Engineer: The target is an FAD-dependent pyridine nucleotide-disulfide oxidoreductase from Actinomycetes.

Target sequence: MAVPVQDLRQLLDSAEPGAALVHVEGRYVVAGSAELDTPELRGALSVVTREELLERAGGQPVAERDLEEIAAALAAAVDNRGG

Starting minibinder: SVEEDMEAFLKRVIRTVAWLKKLKEEDPEEFKIMIKKTKNNLIKFLKEIISEASDTTALITLITTSITTVESLNDPSANEFINSLKELAKEVLS

Folding the sequences together gives this model.
Amino acid sequence: MAVPVQDLRQLLDSAEPGAALVHVEGRYVVAGSAELDTPELRGALSVVTREELLERAGGQPVAERDLEEIAAALAAAVDNRGG
Amino acid sequence: SVEEDMEAFLKRVIRTVAWLKKLKEEDPEEFKIMIKKTKNNLIKFLKEIISEASDTTALITLITTSITTVESLNDPSANEFINSLKELAKEVLS
Repeated sequence: MAVPVQDLRQLLDSAEPGAALVHVEGRYVVAGSAELDTPELRGALSVVTREELLERAGGQPVAERDLEEIAAALAAAVDNRGG
Repeated sequence: SVEEDMEAFLKRVIRTVAWLKKLKEEDPEEFKIMIKKTKNNLIKFLKEIISEASDTTALITLITTSITTVESLNDPSANEFINSLKELAKEVLS
């Protein structure tokens, strides 16, 4: 499942507490912990938290090429988990 | 409310199945992966609803409608999802 680089940039830029990128109904959503508890997002598949993304990137600033590599790694990790 | 959560769950199942039908046509190997991951999260959500609700008839209606919706995939990869829903229906009725 391809992970859009634009959504990873949005996640890095989010100010929301507990921000994460999740997948729901065939779409990716950046949401904070409060939004994730709403009926609209409960049960969404977690892809990566902002903290985890920063860890993979080695901190900011994060270059576009680095996000492309991280996106590919996340897509592979999603596909390999549980399966 | 519990009623809002039930409505949200059913909408989620319907929309997720619609997406999975498209994914099956576009990328059958990814479909097999994603149906398993989506199932795990939706079953977790349903268990939370079951723990909150007291209306057994509403719960059984929700679960059986969800089973019919998932069965519309017409694919063996959905069997674990269907079986999990049936097990939860049995628990609600016990």

Analyst: All structures and outcomes here are computed predictions, plausible but unconfirmed by measurement.

Engineer: The first candidate is Lys37Leu, in binder helix 2. The lysine lies against target Leu45, Val78 and Asp79 and hydrogen-bonds to the backbone of Val78 and Arg81. What happens?

Analyst: Predicted affinity increases greatly, and this becomes the template for further mutations. Leucine gives up the hydrogen bonds and nestles against target Leu45, Val78, Arg81 and Gly82, while binder Ile33 also reaches Gly82. A compact, branched hydrocarbon probably suits this partly nonpolar patch better than a flexible, charged chain.

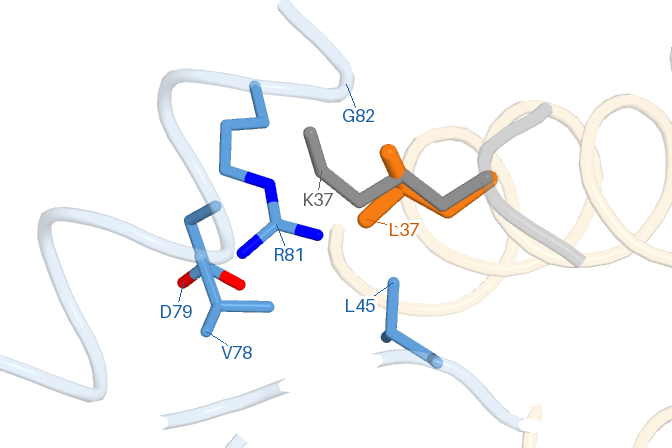
Lys37Leu beside target Leu45, Val78, Arg81 and Gly82, with the old side chain gray, the new one orange and target residues blue. Here and below, any dashes link polar atoms that lie close in one sampled model; the text goes by what most predictions agree on, which may be fewer bonds.

Engineer: What about Glu30Leu with Phe45Asp, both in helix 2? Glu30 touches target Met1 and hydrogen-bonds to its backbone, near the like-charged Asp79. Phe45 rests on target Arg42.

Analyst: The pair is predicted to be very damaging. No reliable bound arrangement emerges, so contacts cannot tell us which mutation is responsible.

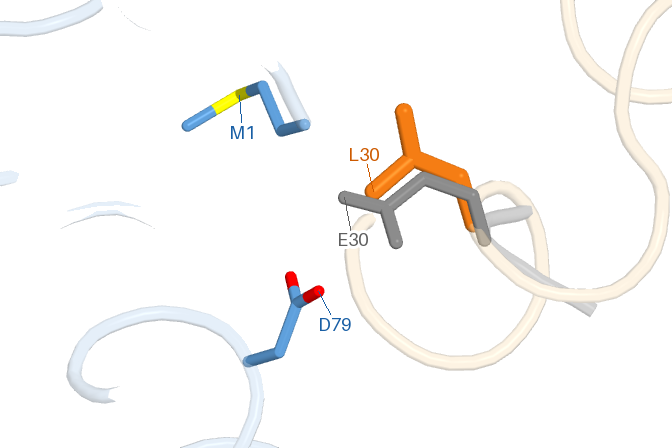
Glu30Leu, overlaid on the template's pose, near target Met1 and Asp79.

Engineer: And Glu30Asp alone, shortening the side chain that reaches target Met1?

Analyst: It is predicted to impair binding. Aspartate loses the hold on Met1 yet stays near target Asp79, so it likely keeps the repulsion without the compensating hydrogen bond.

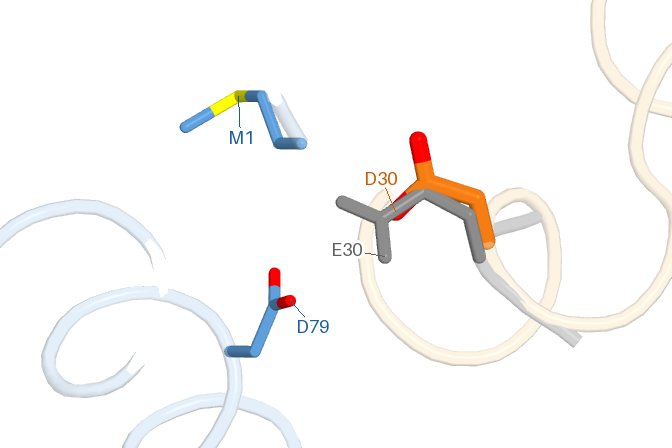
Glu30Asp with target Met1 and Asp79.

Engineer: Take Arg12Leu with Met34Arg. Arg12, in helix 1, touches target Val24, forms a salt bridge with Glu25 and hydrogen-bonds to the backbone of Pro39, Glu40 and Arg42. Met34, in helix 2, touches target Met1.

Analyst: Predicted affinity decreases sharply, and the binder's placement becomes uncertain. Lost polar bonds or a new charge beside target Met1 could each contribute.

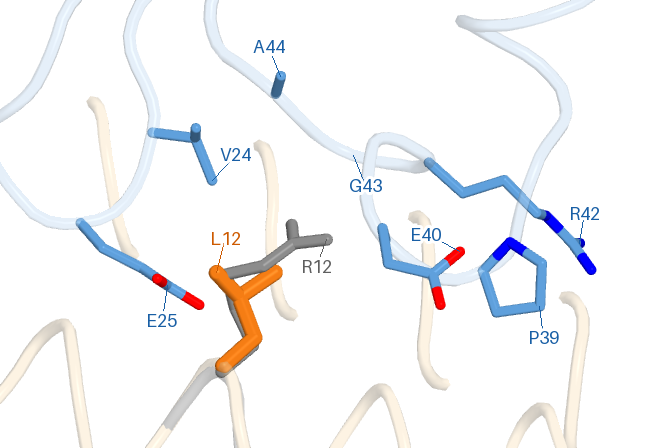
Arg12Leu, overlaid on the template's pose, near target Val24, Glu25, Pro39, Glu40 and Arg42.

Engineer: Suppose Arg12Trp replaces that same arginine, together with Asp5Trp? Asp5, also in helix 1, forms a salt bridge with target Arg42.

Analyst: That is predicted to be very harmful. Trp5 lies along target Asp37, Thr38, Pro39 and Arg42. Trp12 touches target Val24 and the loop around Glu40, keeping a backbone bond to Pro39. Binder Asn41 gains backbone bonds, but Ile33 leaves target Gly82. The added bulk apparently cannot make up for the lost salt bridges.

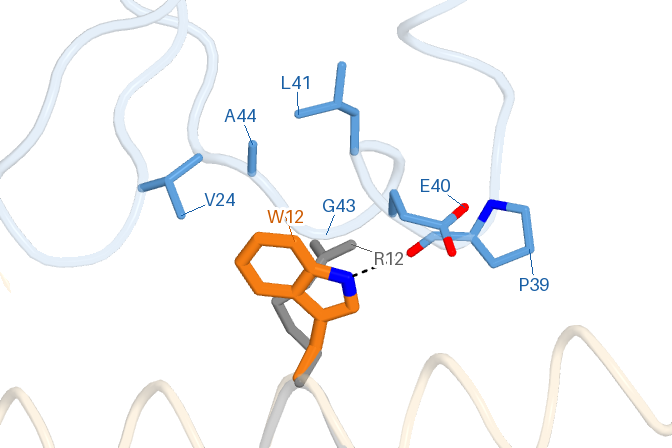
Arg12Trp near target Val24, Pro39, Glu40 and Leu41, with the old binder overlaid on the new pose.

Engineer: How does Ser84Glu fare? That helix 4 serine has no lasting contact with the target.

Analyst: It is predicted to be harmless, with no real gain. Glutamate does not engage the target either, which probably explains it.

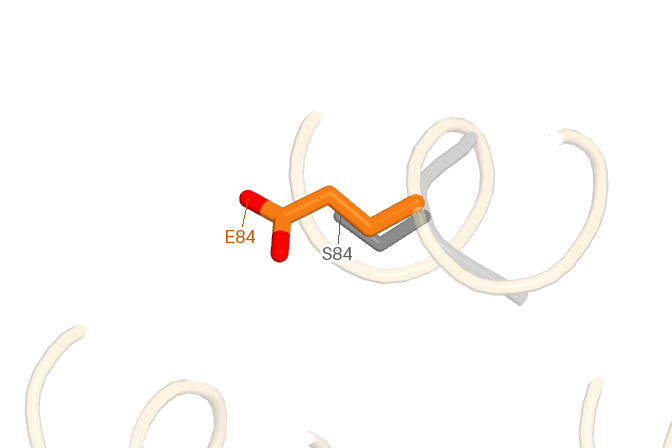
Ser84Glu, with no target residue close enough to draw.

Engineer: What does Met34Ala do, given the methionine's contact with target Met1?

Analyst: Predicted affinity decreases steeply. Alanine makes no persistent target contact, suggesting that this position needs a nonpolar side chain long enough to cross the gap.

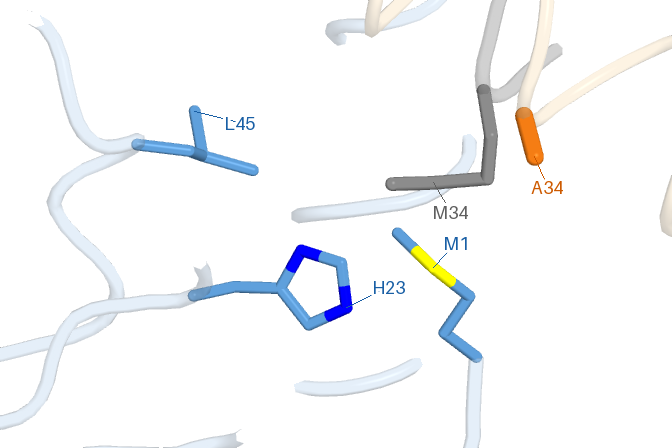
Met34Ala with target Met1, His23 and Leu45.

Engineer: Consider Leu37Lys with Phe45Ile. Leu37 occupies the patch at target Leu45 and Val78, and Phe45 leans on target Arg42.

Analyst: This candidate is predicted to be damaging. Lysine bonds to the backbone of target Val78, Asp79 and Arg81 but loses leucine's packing, while Ile45 touches target Arg42 and Gly43. Undoing Lys37Leu is a likely cause, though isoleucine's share is unknown.

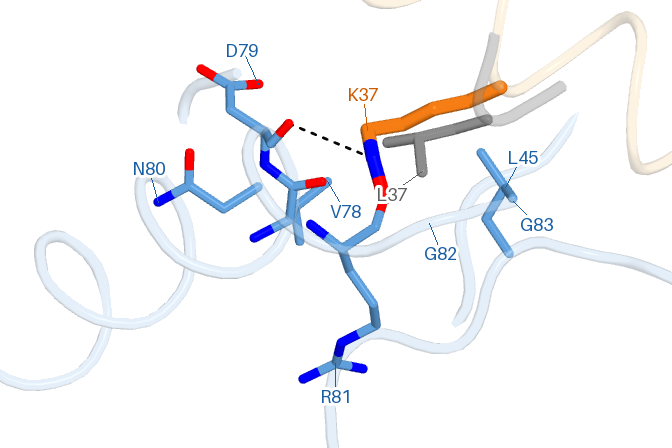
Leu37Lys among target Leu45, Val78, Asp79, Arg81 and Gly82.

Engineer: And Leu37Tyr at that patch, with Asn41Ile? Asn41, a helical turn along, touches target Gly43.

Analyst: Together they are predicted to impair binding severely, leaving no dependable model of the complex. Tyrosine may be too large, or position 41 may need a polar group.

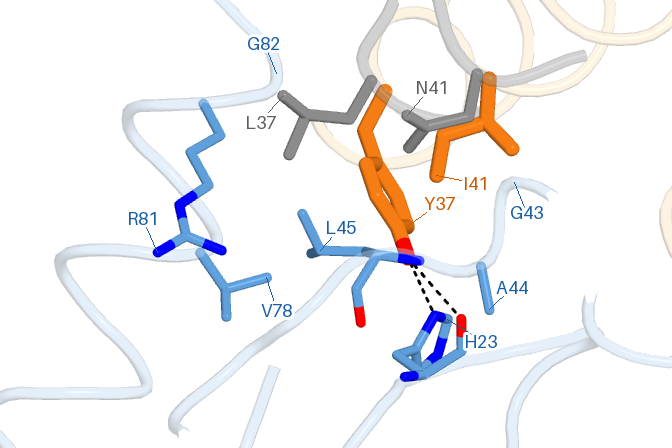
Leu37Tyr and Asn41Ile with target Gly43, Ala44, Leu45 and Val78.

Engineer: What if Phe45Asp comes alone, replacing the ring against target Arg42?

Analyst: It is predicted to be harmful. Aspartate still touches Arg42 and adds a salt bridge to it, but binder Arg12 loses its bridge to target Glu25. Since binder Asp5, Glu48 and Glu52 already pair with Arg42, another acid may be worth less than a ring.

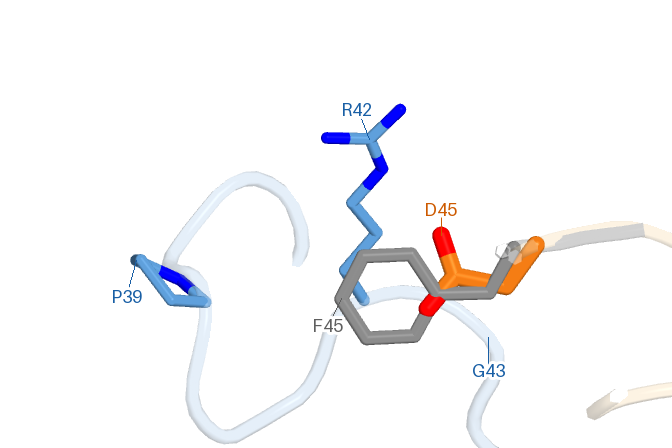
Phe45Asp with target Pro39, Arg42 and Gly43.

Engineer: Next is Arg12Ile with Asn41Gln. The arginine holds target Glu25 and the backbone around Glu40, and the asparagine meets target Gly43.

Analyst: The combination is predicted to be tolerated, without advantage. Ile12 touches target Glu25 and Glu40. Gln41 bonds to the backbone of target Ala44 and reaches Leu45, while binder Phe45 adds contact with target Gly43. These gains may offset the arginine's lost bonds.

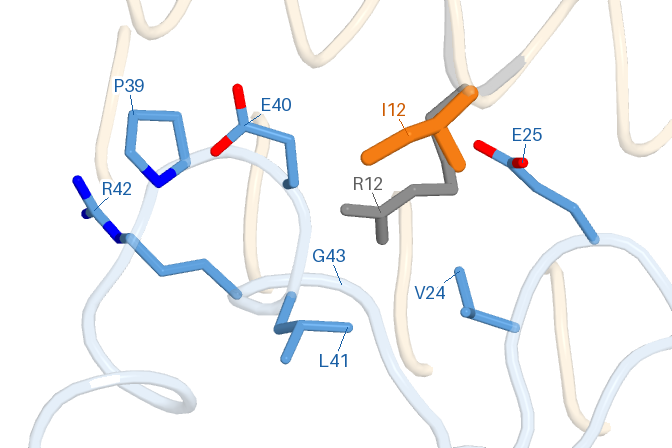
Arg12Ile with target Val24, Glu25, Pro39 and Glu40.

Engineer: Glu48, in helix 2, has a salt bridge to target Arg42. What comes of Glu48Tyr?

Analyst: Predicted affinity is essentially unchanged. Tyrosine lies against Arg42, and binder Asn41 gains contact with target Leu45, so packing seems to substitute for the charge pair.

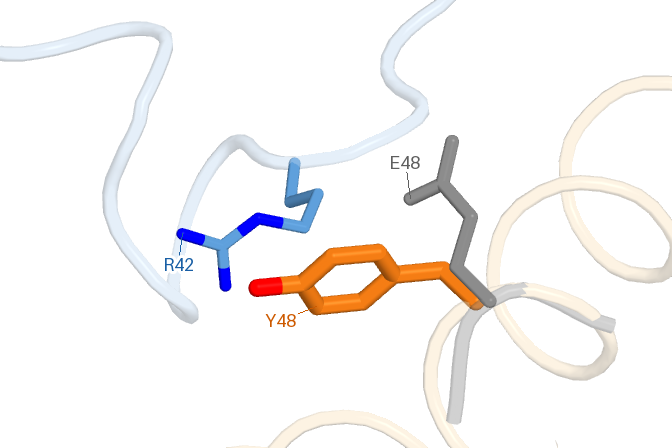
Glu48Tyr beside target Arg42.

Engineer: And Trp19Tyr? In the template, this helix 1 tryptophan covers target His23, Glu25 and Gly26.

Analyst: Predicted affinity decreases. Tyrosine touches the same residues, and binder Met34 even gains target His23 and Leu45, so the contacts offer no clear explanation. Perhaps the broader ring covers this surface more fully.

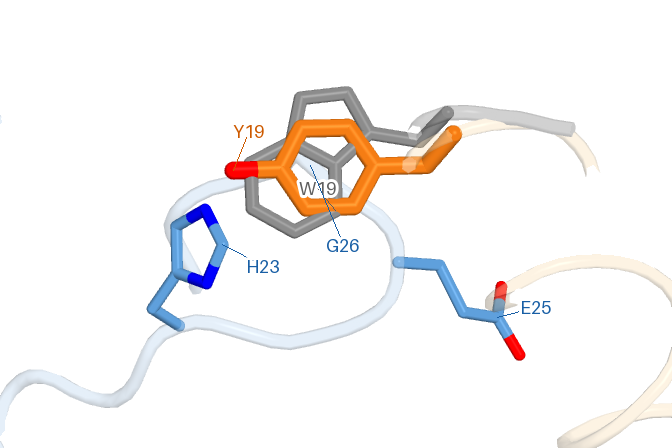
Trp19Tyr with target His23, Glu25 and Gly26.

Engineer: How about Arg12Ser with Phe45Trp, changing the arginine paired with target Glu25 and the ring on target Arg42?

Analyst: They are predicted to be tolerated, about level with the template. Ser12 hydrogen-bonds to Glu25, Trp45 spans target Arg42 and Gly43, and binder Asn41 bonds to the backbone of target Ala44. Again, helix 2 may compensate for the missing arginine.

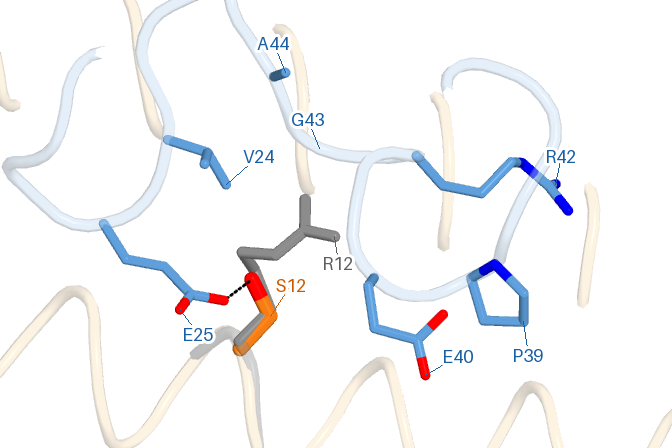
Arg12Ser with target Val24, Glu25, Glu40 and Arg42.

Engineer: Lys36, in helix 2, only grazes target Gly82. What does Lys36Tyr do?

Analyst: It is predicted to be neutral. The ring settles against Gly82, but that contact is probably too peripheral to matter.

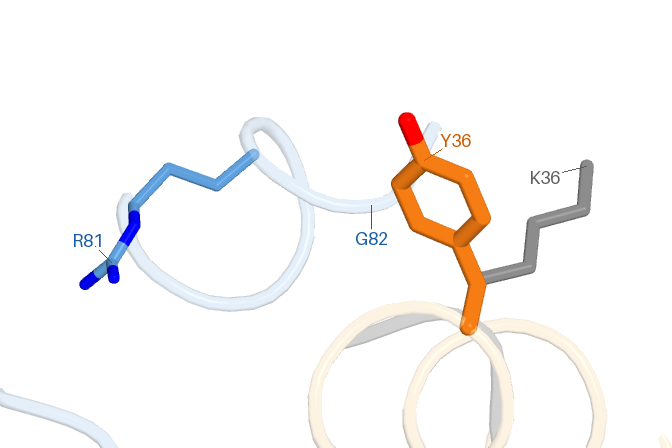
Lys36Tyr near target Arg81 and Gly82.

Engineer: Then Asp5Glu with Leu37Met? Asp5 pairs with target Arg42, and Leu37 touches target Leu45, Val78, Arg81 and Gly82.

Analyst: This pair is predicted to be strongly damaging. Both new residues keep the same partners, so the contacts do not account for it. Methionine may fit less snugly, and both longer chains may lose more freedom on binding.

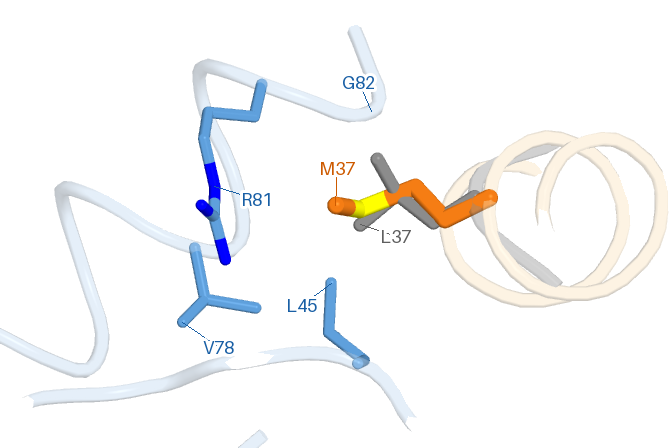
Leu37Met with target Leu45, Val78, Arg81 and Gly82.

Engineer: What about Asp5Leu alone, removing that charge beside target Arg42?

Analyst: Predicted affinity holds steady. Leucine rests on target Pro39 and Arg42, apparently a fair exchange for the salt bridge. The template still carries only Lys37Leu.

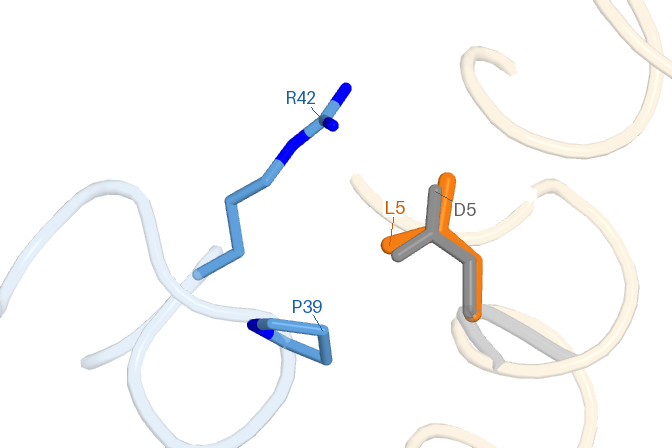
Asp5Leu with target Pro39 and Arg42.

Engineer: And Thr38His in helix 2, with Phe81Trp in helix 4? Neither original residue consistently touches the target.

Analyst: The pair is predicted to improve binding and becomes the template. His38 hydrogen-bonds to target His23 and sits against both it and Leu45, while Trp81 makes no lasting target contact. Histidine looks the likelier contributor, but neither mutation appears alone, and tryptophan could act through the binder's fold.

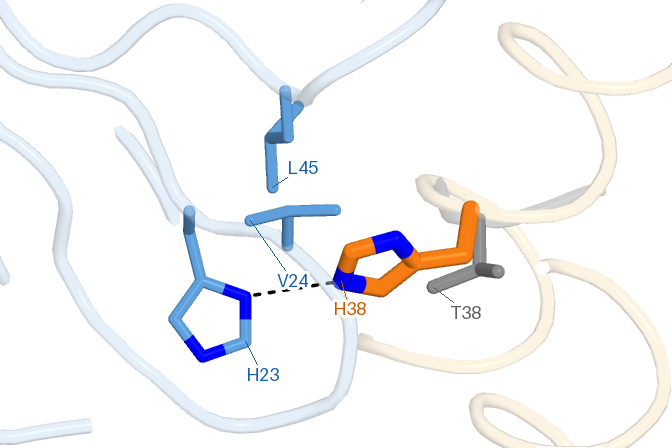
Thr38His with target His23, Val24 and Leu45.

Engineer: Which design comes out best overall?

Analyst: The one carrying Lys37Leu, Thr38His and Phe81Trp. Its interface is confidently modelled, and its predicted binding is far better than the starting design's.

Final sequence: SVEEDMEAFLKRVIRTVAWLKKLKEEDPEEFKIMIKLHKNNLIKFLKEIISEASDTTALITLITTSITTVESLNDPSANEWINSLKELAKEVLS

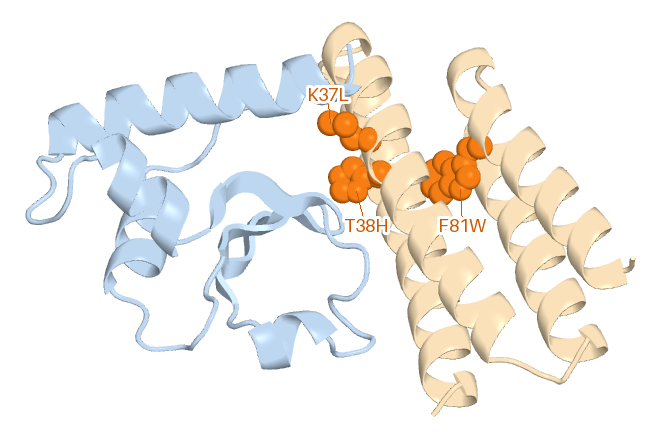
The final complex, with the target pale blue, the binder pale orange and the side chains changed by Lys37Leu, Thr38His and Phe81Trp as orange spheres.

Engineer: So what does this target want from a binder?

Analyst: The predictions favor leucine at binder position 37, against target Leu45 and Val78, and histidine at 38, facing target His23, with binder Trp81 accompanying it. They favor keeping Trp19's broad ring over target His23 to Gly26, and the reach of binder Glu30 and Met34 toward target Met1.

Around target Arg42, they favor an aromatic residue at binder position 45 with acids nearby, though either Asp5Leu or Glu48Tyr can trade a salt bridge for packing. Binder Arg12 links target Glu25 to the neighboring loop, and its replacement is tolerated only in candidates where a polar residue at 41 and the ring at 45 both gain contacts.

The predictions argue against shortening binder residues 30 or 34, shrinking the ring at 19, or putting an acid at 45. They also disfavor paired tryptophans at 5 and 12, and every candidate that replaces Leu37, although each of those carries a second mutation.